Researcher: A tyrosine, the only aromatic residue in the site, sits next to an arginine on a helix of our target, a DUF3597 domain-containing protein.

The target sequence is: MTDKQPNLGIDGYPRKKQDDEKISQDVLALFNTPSGQEVLKYLRSITIDVISGANISDNELRHLEGQRYLVALIIRRMNHATSIKSKDNE

The starting 94-residue minibinder is: GIEADLERFIEENGEEAAGDRRRMRRFLIREVRRKRAERAARGEAGEDFDDVVARELQAELRRALRKLVSPDNYDFYLAIGLTLVVLAIRELNQ

Modelled complex:
């Protein structure tokens, strides 16, 4: 009997809900500082904000996609943590 | 333009389709064909033709996704879409 019921975290890995929320809260706590915001601005500037030309190599294009995805995941973690705070403030 | 086409694509397939590589690749191949045909019909040509198509379509896709998908998904779908614009141009050039 294969009784797989994976609870997937925001990043697609199996995680307990409490553990997944803790990760998001730690990410928000780090990046919600003045220096954290400057680092995020920098990371965006070299990934998601970049427009690549048609002549980029296949390897560099796939590399850039992974970097863009990771930055997008950081932002999604921050948004997730923000929504938890809204619910927990009853 | 790409915004109207993307809006229809999302209406027919759901917003999650913007994060599905196979469906977005197919959509973007069609968009590249259209943009190439439009520019060729205006007599636009040159060594930088594909670079102009790539840059314009990436910029248009960014604006369209910002309007059409939830803010929580925007950066993720954009990351995939920017890659797929370039890959679509390459597929059509082979």
């Amino acid at each position: 009997m294969t009784d797989k019921q994976p609870n997937l975290g925001i990043d697609g890995y199996p995680r307990k809900k409490q553990d997944d929320e803790k990760i998001s809260q730690d990410v928000l706590a780090l990046f919600n500082t003045p220096s954290g915001q400057e680092v995020l601005k920098y990371l965006r500037s070299i990934t998601i904000d970049v427009i690549s030309g048609a002549n980029i190599s296949d390897n560099e294009l796939r590399h850039l996609e992974g970097q863009r995805y990771l930055v997008a995941l950081i932002i999604r973690r921050m948004n997730h943590a923000t929504s938890i705070k809204s619910k927990d403030n009853e | 333009g790409i915004e109207a086409d993307l809006e229809r694509f999302i209406e027919e397939n759901g917003e999650e389709a913007a994060g599905d590589r196979r469906r977005m690749r197919r959509f973007l191949i069609r968009e590249v064909r259209r943009k190439r045909a439009e520019r060729a019909a205006r007599g636009e040509a040159g060594e930088d033709f594909d670079d102009v198509v790539a840059r314009e379509l990436q910029a248009e896709l960014r604006r369209a996704l910002r309007k059409l998908v939830s803010p929580d998904n925007y950066d993720f779908y954009l990351a995939i879409g920017l890659t797929l614009v370039v890959l679509a141009i390459r597929e059509l050039n082979q």

Modeller: Every structure and effect here is predicted, and none rests on a binding measurement. Binder helix 5 lies along the target's helices, while helix 4 meets the target's loop from V50 to S57. Each step modifies the template, the best design so far.

Researcher: Does D51->M/A79->W disrupt the binder's association with the target?

Modeller: Yes, predicted association is severely disrupted. On helix 4, methionine cannot keep the aspartate's hydrogen bond to the backbone of target A54. On helix 5, tryptophan reaches target E65 and Y69 as well as R68, but binder N73 and D75 lose contacts. The large ring may displace the helix, though either replacement could be responsible.

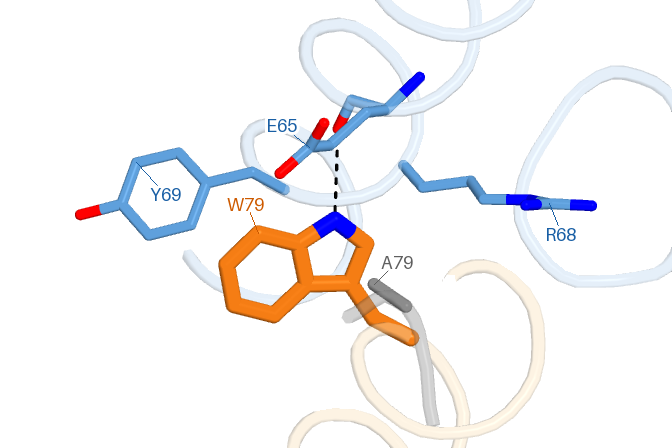
A79->W beside target E65, R68 and Y69, with the old side chain gray, the new one orange and target residues blue. The close-ups each come from a single predicted structure, whose polar contacts are dashed; the text follows the consensus of the predictions, so the two can differ.

Researcher: Does D75->E give better affinity than the template has?

Modeller: Yes, better predicted affinity. This helix 5 residue keeps its salt bridge with target R44 and its contacts with I48 and A72, and now also meets target I75. The extra methylene probably covers more nonpolar surface while preserving the charge pair. E75 enters the template.

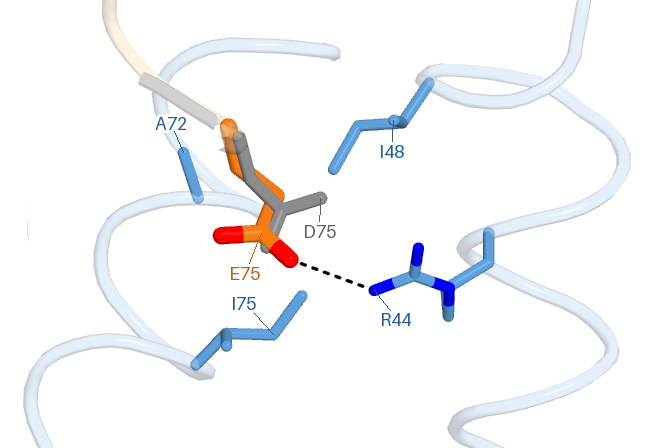
D75->E with target R44, I48, A72 and I75.

Researcher: Would D51->Q compromise the binder's hold?

Modeller: Yes, the modelled hold loosens. Glutamine keeps the bond to the backbone of target A54, adds one to N55 and touches G53, but binder Q58 loses its bond to the side chain of target S52. The added length or missing charge may suit this loop poorly.

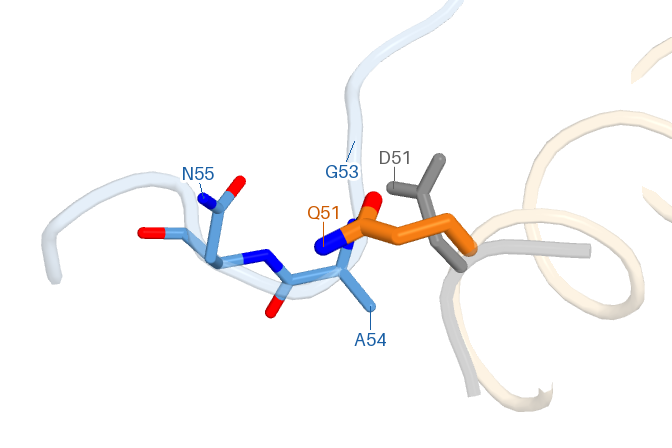
D51->Q with target G53, A54 and N55.

Researcher: How does R62->S/I80->Q compare with the template in affinity?

Modeller: It is predicted to outperform it. On helix 4, serine gives up the arginine's salt bridge with target D49 and its bonds to the I48 and D49 backbone. On helix 5, glutamine only grazes target Y69, where isoleucine rests against it. Binder A54 gains contact with target G53, but the contacts hardly explain the improvement, and neither replacement can be credited alone. Both join the template.

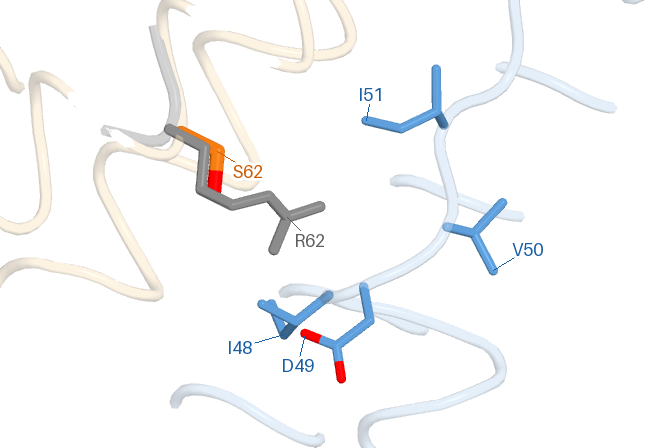
R62->S with target I48, D49, V50 and I51.

Researcher: Is T83->D predicted to strengthen or weaken binding?

Modeller: To weaken it greatly. Like threonine, aspartate lies against target L61 and E65 from helix 5, but it brings a negative charge close to E65. Repulsion, and the cost of placing a charge against leucine, are likely reasons.

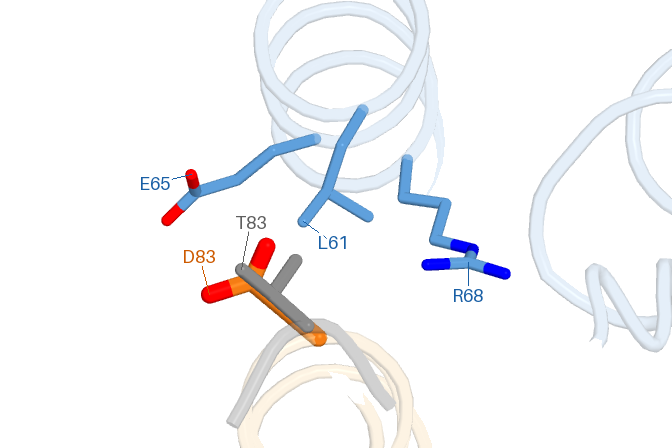
T83->D with target L61, E65 and R68.

Researcher: Where does F76->Y/L82->V stand relative to the template?

Modeller: Behind it in predicted binding. Both sit on helix 5. Tyrosine keeps the ring's contacts with target Y69, A72, L73 and R76 and adds a hydrogen bond to the L73 backbone, while the shorter valine still meets target R68. Binder A54 and Q58 lose some contact with the loop, but the cause cannot be assigned to either replacement.

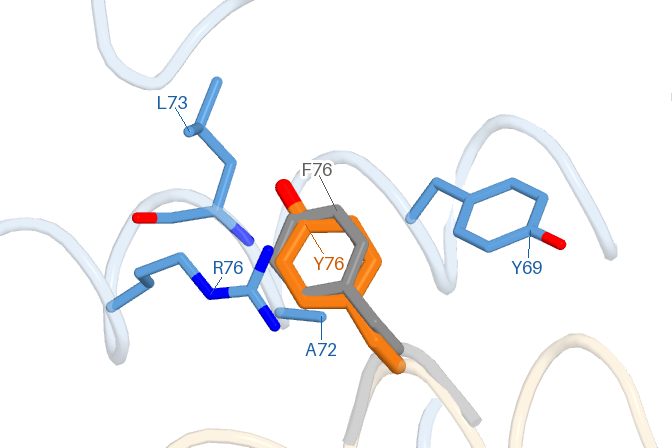
F76->Y with target Y69, A72, L73 and R76.

Researcher: Does R55->N disrupt association?

Modeller: Yes, in the prediction it does. From helix 4, arginine stretches across target I51 and G53, whereas asparagine reaches only I51. Binder A54 also loses target G53, and Q58 loses its bond to the S52 side chain. The long, flexible arginine may help seat its neighbours on the loop.

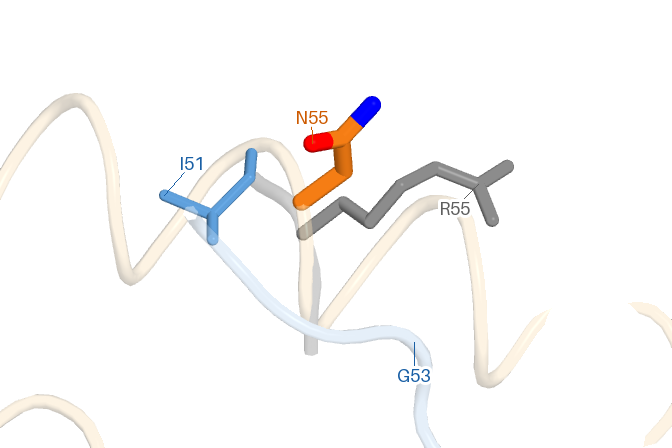
R55->N with target I51 and G53.

Researcher: Does T83->R/R90->V give better affinity?

Modeller: No, far poorer predicted affinity. Binder R83 forms salt bridges with target D58 and E65, but approaches the positive target R62. Further along helix 5, valine forfeits R90's salt bridge with D58 and its bonds to the backbone of target A54 and I56. Either change could be costly, and the new charge pairs do not compensate.

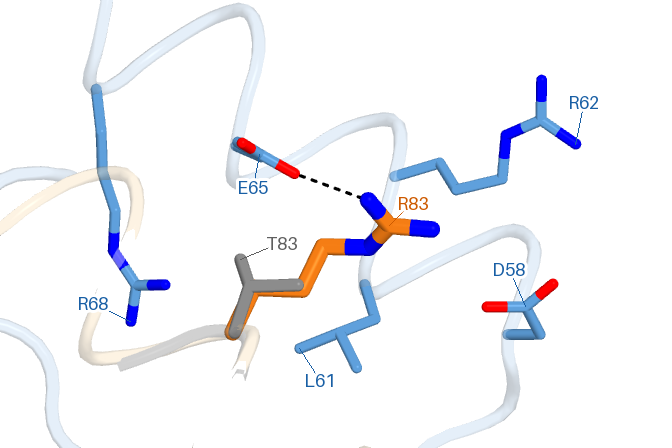
T83->R with target D58, L61, R62, E65 and R68.

Researcher: Would R55->W/A79->M compromise the hold?

Modeller: Yes, the expected hold is much weaker. Tryptophan keeps target I51 but loses G53, and binder A54 and Q58 slip as they do with asparagine. Methionine meets the same target R68 and Y69 as alanine, so its bulk brings no new partner. Crowding there is plausible, though not isolated.

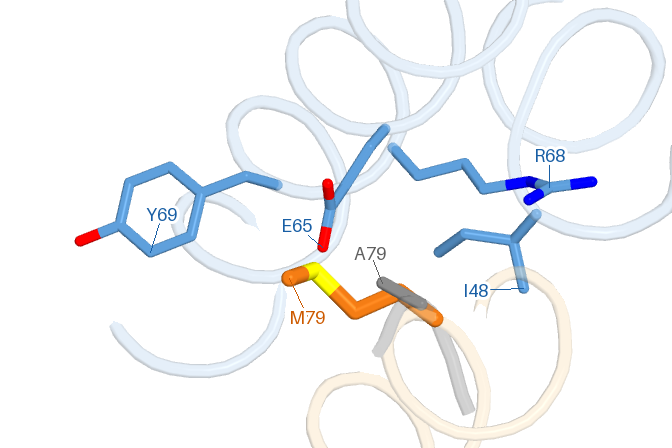
A79->M with target I48, E65, R68 and Y69.

Researcher: How does F76->L/R90->Q compare in affinity?

Modeller: It is predicted to fall short of the template. Leucine retains target Y69, A72 and R76 but no longer reaches L73. Glutamine preserves the bonds to the target's loop backbone but, being neutral, cannot form the salt bridge with D58. That lost charge pair is a reasonable suspect.

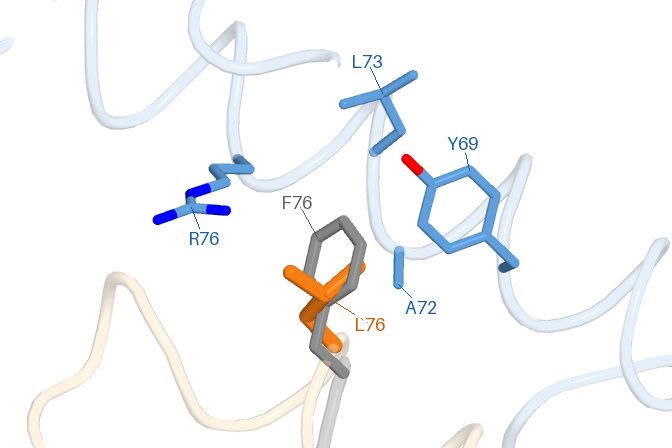
F76->L with target Y69, A72, L73 and R76.

Researcher: Does R21->L/E75->D strengthen or weaken binding?

Modeller: It is predicted to weaken it. Leucine on helix 3 removes the salt bridge with target E65. Aspartate keeps the same target partners as glutamate, including I75 this time, so glutamate's earlier advantage may lie in finer geometry. Both replacements could contribute.

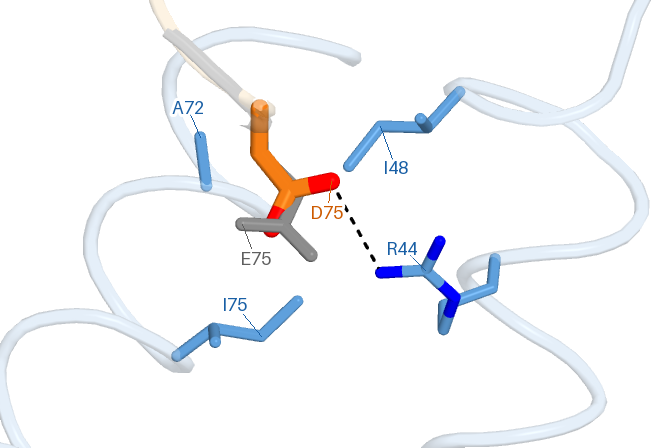
E75->D with target R44, I48, A72 and I75.

Researcher: Where does R55->Y/N73->W stand?

Modeller: Behind the template in modelled binding. Tyrosine covers target I51, S52 and G53, yet binder Q58 again loses its bond to the S52 side chain. On helix 5, tryptophan leans on target R76 where asparagine makes a hydrogen bond. The added aromatic surface apparently fails to repay the lost polar contacts.

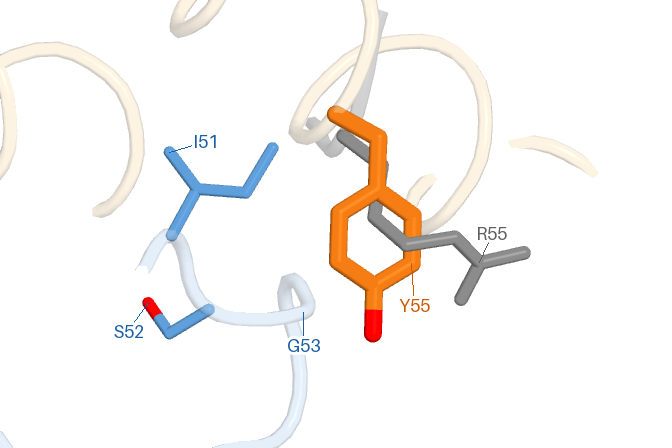
R55->Y with target I51, S52 and G53.

Researcher: Does D51->N/A79->S disrupt association?

Modeller: Yes, computed association suffers. Asparagine keeps the aspartate's contacts with target A54 and N55 but lacks its charge. Serine stays against target R68 and loses Y69. A neutral residue at 51 or a polar one at 79 could each be the cause.

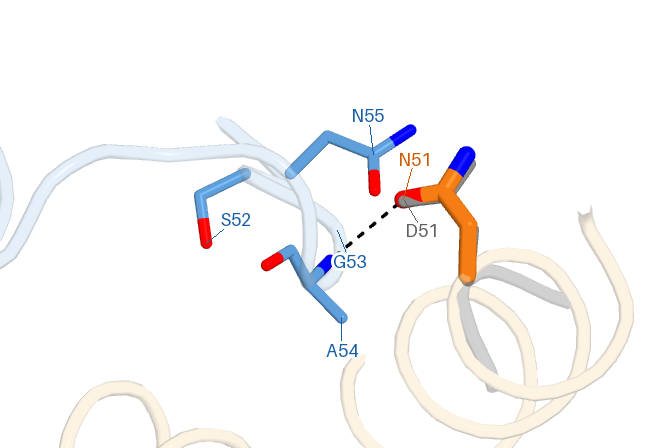
D51->N with target S52, G53, A54 and N55.

Researcher: Does D50->F/L78->M give better affinity?

Modeller: No, poorer predicted affinity. Before and after, binder position 50 on helix 4 only brushes target A54, and position 78 on helix 5 only brushes target I48. Binder A54 loses contact with target G53, but these small differences leave the decline largely unexplained.

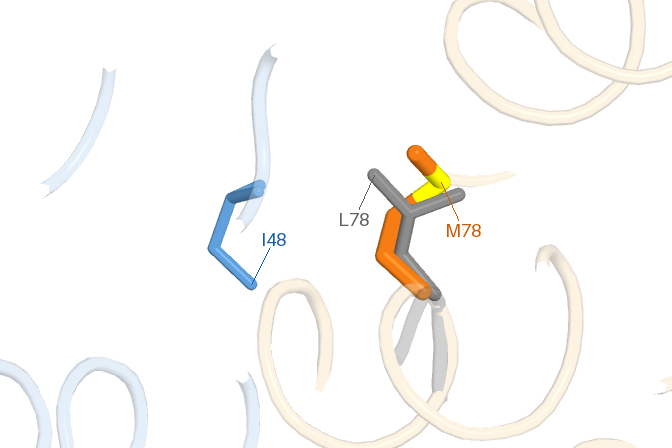
L78->M with target I48.

Researcher: Would Q58->I compromise the hold?

Modeller: Yes, the predicted hold weakens sharply. From helix 4, glutamine bonds to the backbone of target S52 and G53 and to the S52 side chain. Isoleucine keeps the contact with target I51 but can make none of those bonds, which suggests that the amide anchors the loop.

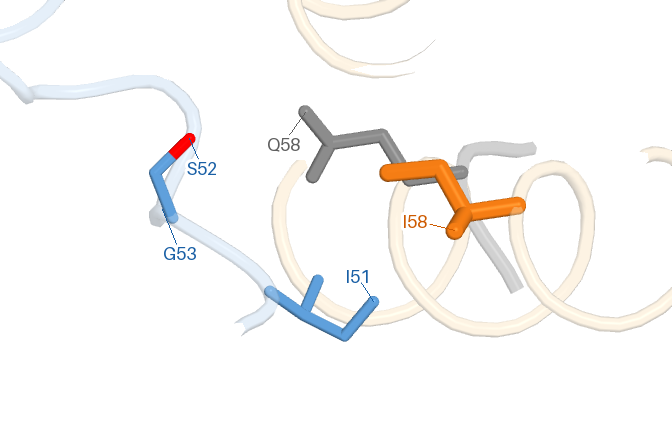
Q58->I with target I51, S52 and G53.

Researcher: How does F76->A compare in affinity?

Modeller: It is predicted to match the template closely, which stays unchanged. Alanine loses target L73 and only skims Y69, A72 and R76. The ring therefore seems to add little despite its broad contact. This also casts suspicion on L82->V and R90->Q in the earlier pairs, without settling either case.

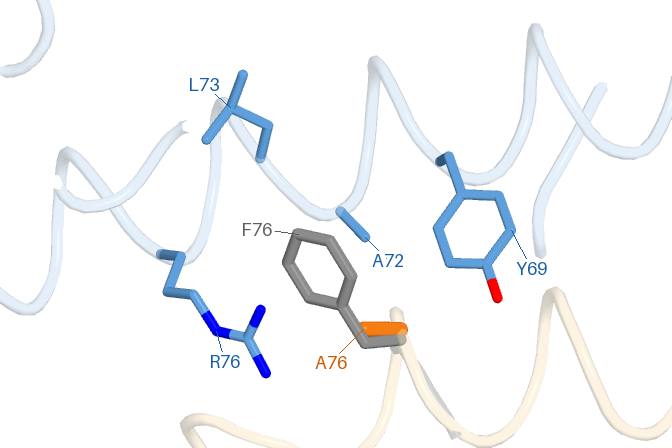
F76->A with target Y69, A72, L73 and R76.

Researcher: Which design is best overall?

Modeller: The one carrying R62->S/D75->E/I80->Q. Its predicted binding is far better than the starting design's, and its interface is modelled with confidence.

Its sequence is: GIEADLERFIEENGEEAAGDRRRMRRFLIREVRRKRAERAARGEAGEDFDDVVARELQAELSRALRKLVSPDNYEFYLAQGLTLVVLAIRELNQ

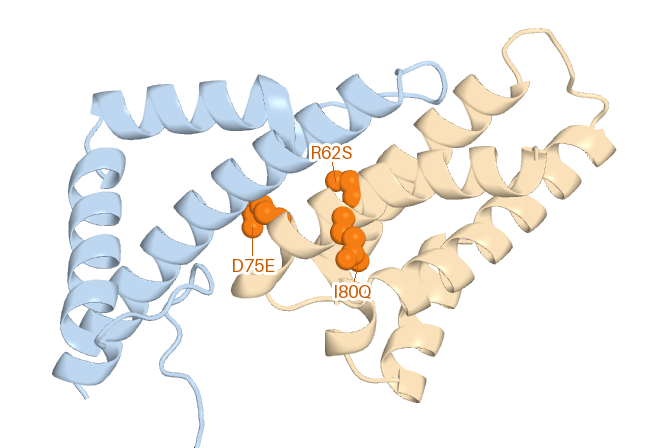
The whole final complex, with the target pale blue, the binder pale orange and side chains that differ from the start as orange spheres.

Researcher: What does this target want from a binder?

Modeller: At the target's loop, the predictions favor hydrogen bonding from binder Q58 above all, supported by a short, acidic D51 and a long R55. Along the target's helices, they favor glutamate at binder 75, pairing with target R44, and a small, uncharged T83 against target L61 and E65.

Evidence from paired replacements is less certain, but it favors keeping alanine at binder 79, N73 bonded to target R76, and R21 and R90 paired with target E65 and D58. Binder 76 does not appear to need a ring, and the R62 salt bridge can go, at least alongside I80->Q.

The predictions argue against an acid at binder 83, a nonpolar replacement for Q58 and, more tentatively, bulk at 79. Added contact tends not to pay when it comes at the expense of hydrogen bonds to the target's loop.